User: The target is a HicB family protein from Comamonadaceae.

Target sequence: MPAVHEAREIVVNVYYSQEARGFWAESPDLNGLAASGDTRAEVEQEARWAAETIYEYQGRGEPPNLVFRDAKISEE

Starting minibinder: SEEEKRRIKEAGEGLIEEVEDFLEAAEGGIPPEEEVERLIDQILEIVDRIAEGQVTSALENIRELNRLARELVRLLRRVRRAKAAQ

Model: Every structure and binding outcome here comes from computation, not experiment.

User: What happens to binding in the first trial, with binder substitutions E18Y+D21H+R70H?

Model: It likely goes down. Y18 lies against target I54 and Y57 but loses E18's hydrogen bond to Y57, which position 21 still only grazes. R70H trades a salt bridge with target E46 for a hydrogen bond to T53. Either loss could matter.

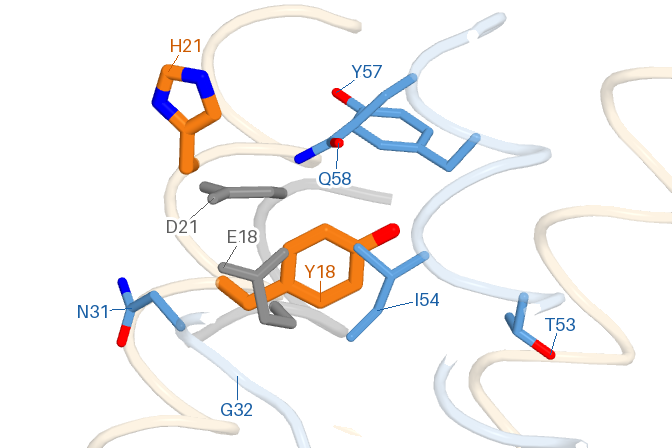
E18Y+D21H near target N31, G32, I54 and Y57, with old side chains gray, new ones orange and target residues blue. These views use one predicted model apiece and draw its polar contacts as dashes; a bond that most other predictions lack is treated as absent in the text.

User: Would L59Q+I62V make a stronger or weaker candidate?

Model: Far weaker, by prediction. Polar Q59 hydrogen-bonds to the target's F23 backbone but gives up leucine's packing against A20 and G22, while the shorter V62 no longer reaches target S36. This patch seems to need nonpolar bulk.

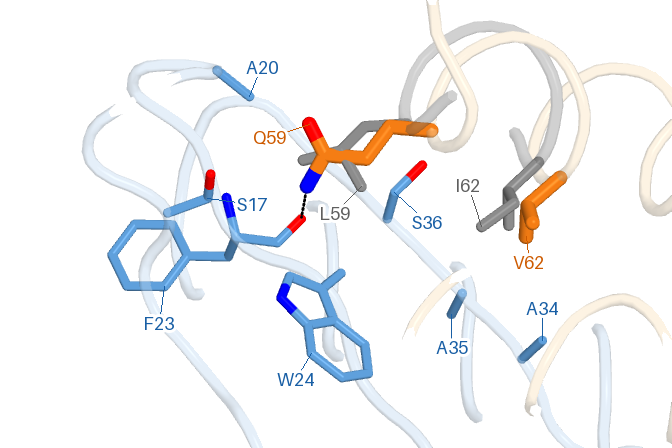
L59Q+I62V beside target A20, F23, W24 and A34 to S36.

User: Does F22E+N66R loosen the binder's hold?

Model: Yes, the predicted hold is reduced. E22 still meets target Y57, but puts a charge against its ring. R66 exchanges a hydrogen bond to the target's A34 backbone for one to G32, and touches A50. Either substitution could be responsible.

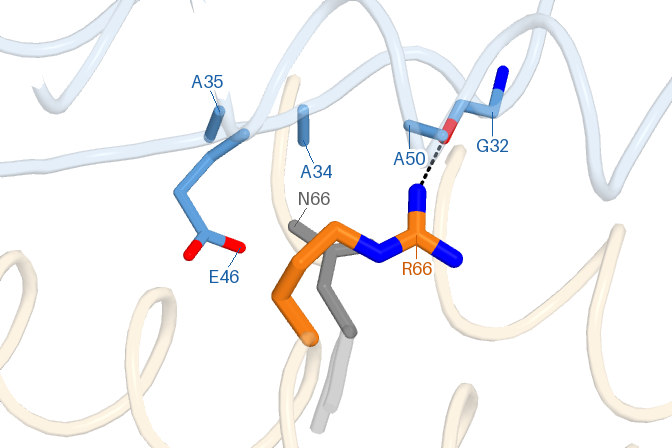
N66R near target G32, A34 and A50.

User: Which way does affinity move with R7L+I8V+L59Q?

Model: Sharply downward, in the model. L7 cannot keep arginine's hydrogen bond to target Y15 or salt bridge with E26. V8 retains contact with target W24, whereas Q59 leaves A20, G22 and W24. Another large drop involving L59Q casts suspicion on it without isolating it.

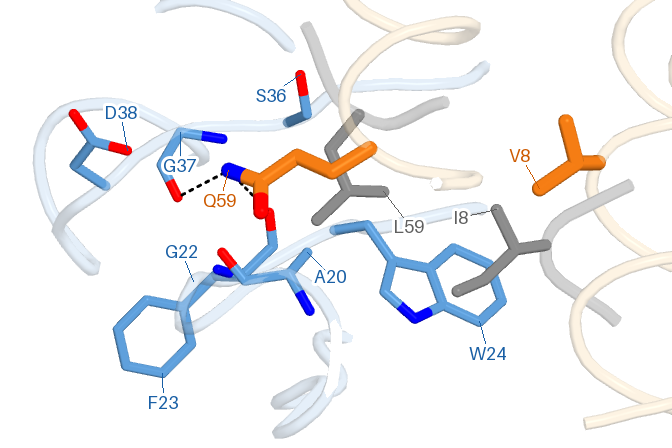
L59Q+I8V among target A20, G22, W24, S36 and G37.

User: What happens to binding with E27R+R63K?

Model: It is predicted to rise, making this the best design so far. Position 27 has no lasting target contact either way. K63 keeps the salt bridge to target E42 and packing against E46, but drops arginine's links to D38 and S36. These contacts don't explain the gain.

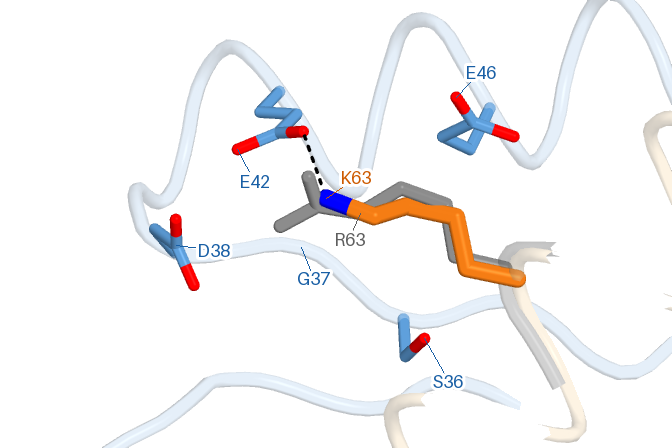
R63K beside target S36, D38, E42 and E46.

User: Would adding D21E+F22L+I30L make that design stronger or weaker?

Model: Stronger, the prediction says, and all three carry forward. The longer E21 now reaches target Y57, L22 takes over phenylalanine's contact with that ring, and loop position 30 stays off the interface. A better fit around Y57 is plausible.

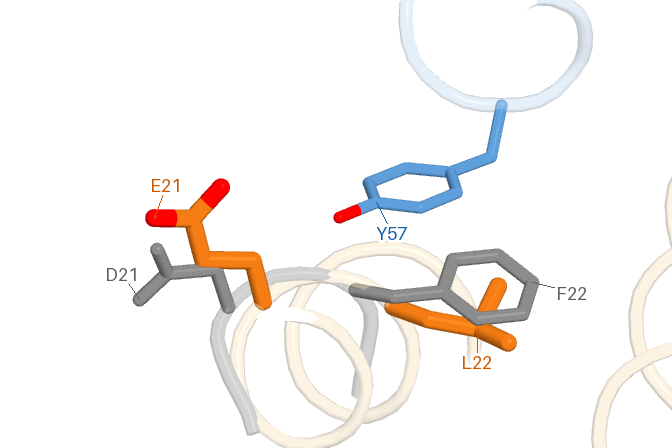
F22L+D21E around target Y57.

User: Does E4V+K63H reduce the hold?

Model: No, the modelled hold is about the same, and neither is kept. V4 touches target I73, shedding both the hydrogen bond to S17 and a negative charge near E19. H63 swaps the salt bridge with target E42 for a hydrogen bond to E46. Gains and losses may cancel.

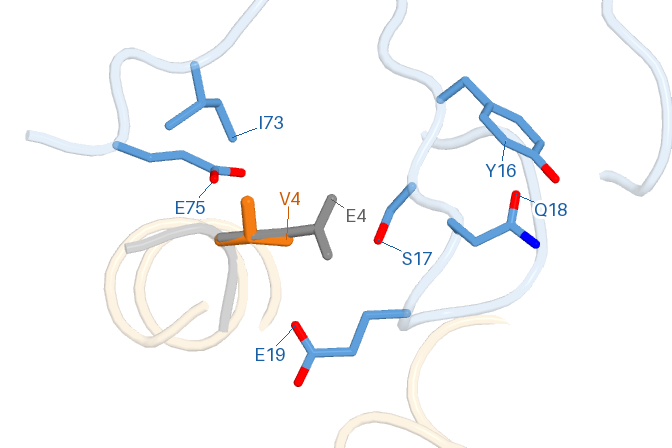
E4V near target S17, E19 and I73.

User: Which direction does affinity take with A25V?

Model: Upward, as computed, so V25 joins the best design so far. Alanine makes no consistent contact, while valine reaches target Y57. Covering more of that ring probably explains the gain, which comes despite binder K63 losing a backbone hydrogen bond it had regained with target S36.

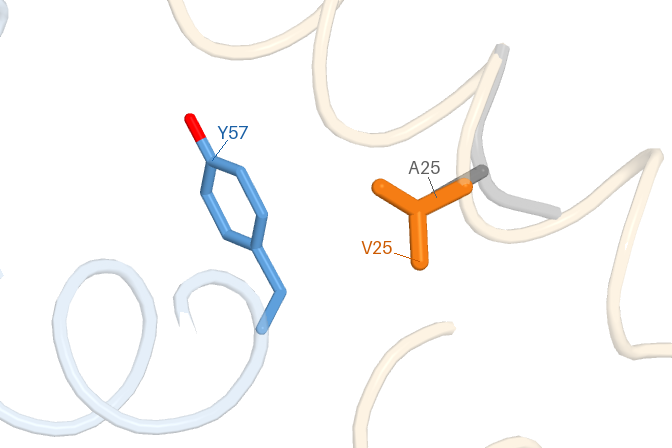
A25V beside target Y57.

User: What does E4Y+R70K do to binding?

Model: It is expected to fall. Y4 leaves target S17 to rest against W24 and I73 and hydrogen-bond to the Y16 backbone. K70 stays on target W49 but loses the E46 salt bridge, as H70 does. Arginine's reach may matter, though E4Y could share the blame.

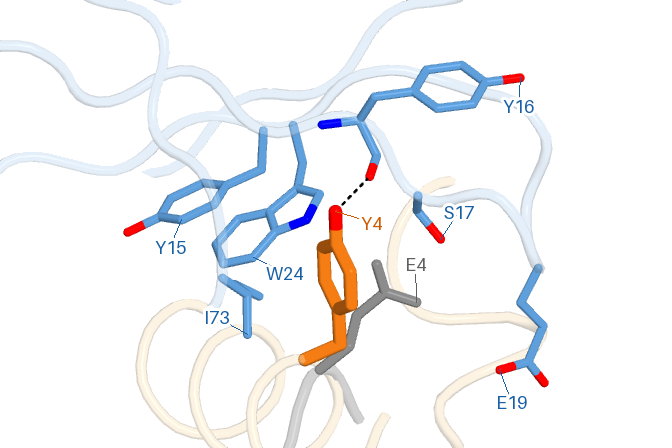
E4Y among target Y16, S17, W24 and I73.

User: Is A11E+L22F+K63R a stronger or weaker candidate?

Model: Weaker, in the model. Unlike alanine, E11 brings a negative charge near target E26, suggesting repulsion. F22 still meets target Y57, but binder E21 no longer does. R63 regains the salt bridge to target D38 while losing its packing against E46.

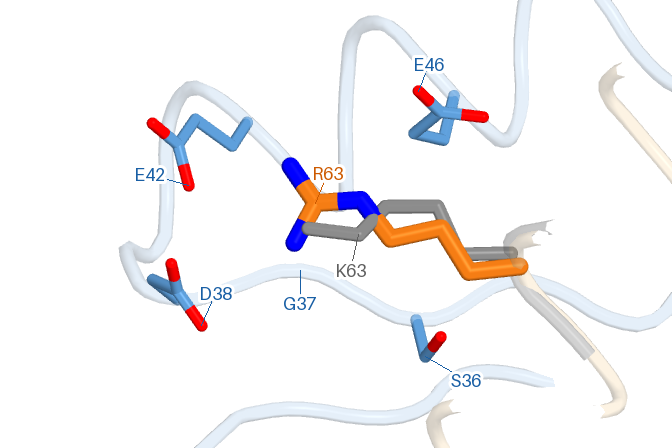
K63R near target D38, E42 and E46.

User: Does I8V alone weaken the hold?

Model: No, the predicted hold is essentially unaffected, and I8 stays. Either side chain sits against target W24. This suggests that the earlier R7L+I8V+L59Q drop owes more to R7L, L59Q or both.

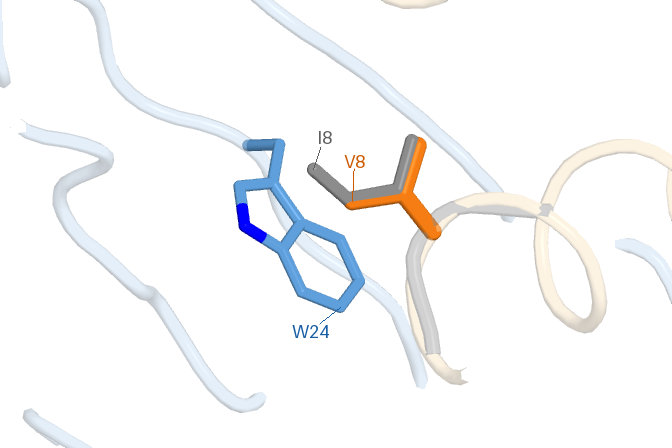
I8V beside target W24.

User: Where does affinity go with E60K+N61L?

Model: Nowhere much; it is predicted to stay put, and the pair is not kept. Neither position engages the target consistently before or after, which may be why even a charge reversal is tolerated.

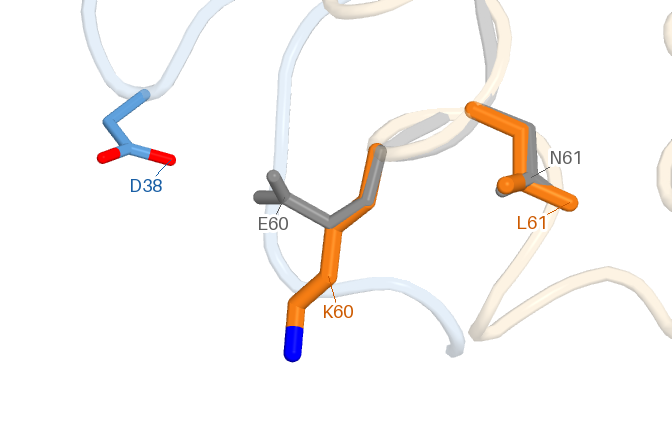
E60K+N61L with target D38.

User: What happens to binding with L22F+R27E+K63R?

Model: It likely goes down. With these starting residues restored, binder E21 again loses target Y57, and R63 again gains target D38 at the expense of E46. Position 27 remains out of contact. The result supports L22, R27 and K63 as a group.

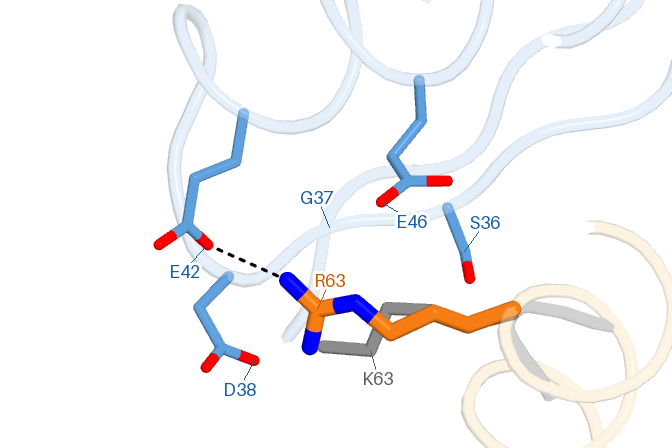
K63R alongside target D38, E42 and E46.

User: Would E4N+L59F+K63R be stronger or weaker?

Model: Weaker, as modelled. N4 hydrogen-bonds to target W24 instead of S17. F59 keeps leucine's contacts and adds target S17 and F23, while R63 pairs with target D38 and leaves E42 and E46. Broader contact at 59 doesn't secure a gain, though phenylalanine's own effect is unresolved.

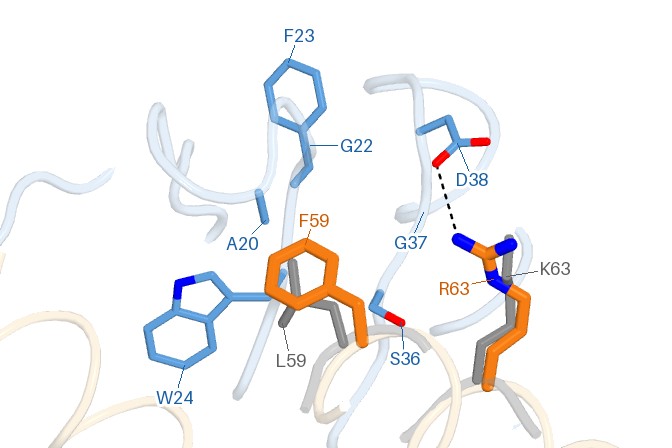
L59F+K63R among target A20, F23, W24, S36 and D38.

User: Does I62S lessen the hold?

Model: Yes, the computed hold is reduced. I62 covers target A34 and A35, whereas small, polar serine makes no lasting contact. Binder L59 also slips off target G22 and S36, and binder R77 loses its salt bridge with target E56. Isoleucine appears to both fill this patch and steady its surroundings.

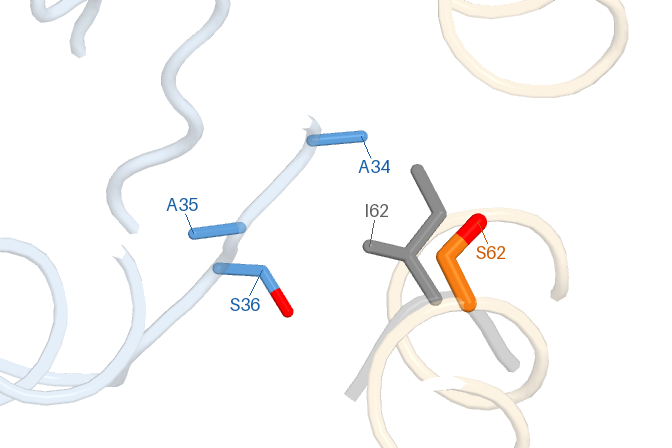
I62S beside target A34, A35 and S36.

User: Which way does N66T move affinity?

Model: Downward, by prediction. N66 hydrogen-bonds to the target's A34 backbone, while T66 only brushes A34 and E46. Threonine is polar too, but probably too short to make that bond.

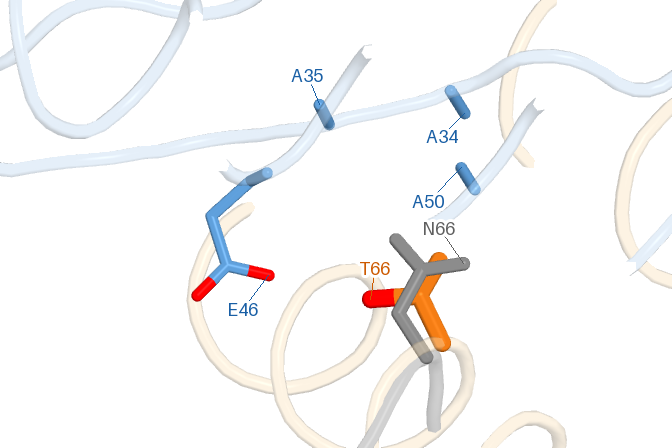
N66T near target A34, A35, E46 and A50.

User: Which design is best overall?

Model: The one carrying D21E+F22L+A25V+E27R+I30L+R63K. It is predicted to bind far better than the start, with a confidently modelled interface.

Final sequence: SEEEKRRIKEAGEGLIEEVEELLEVARGGLPPEEEVERLIDQILEIVDRIAEGQVTSALENIKELNRLARELVRLLRRVRRAKAAQ

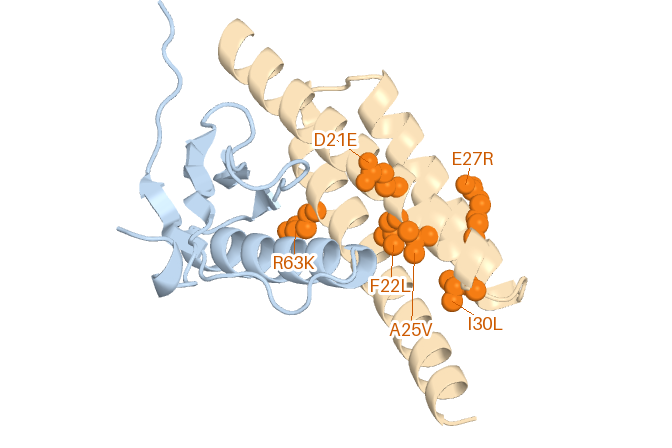
The final complex, with the target pale blue, the binder pale orange and side chains that differ from the start as orange spheres.

User: What does this target want from a binder?

Model: The predictions favor surrounding target Y57 from the binder's first helix, with a hydrogen bond from E18 and packing from E21, L22 and V25. Only V25 shows a benefit in isolation. Earlier in that helix, R7 pairs with target Y15 and E26, while nonpolar I8 and A11 meet target W24. Valine also serves at 8.

On the third helix, they favor aliphatic L59 against target A20, G22, W24 and S36, I62 over target A34 and A35, and the N66 amide bonding to the target's A34 backbone. Single substitutions support I62 and N66. Positively charged K63 and R70 complement target E42 and E46.

They disfavor serine at binder position 62 and threonine at 66. Combined substitutions argue, less directly, against glutamine at 59, acids at 11 or 22, arginine at 63 or 66, and giving up the salt bridges of R7 or R70.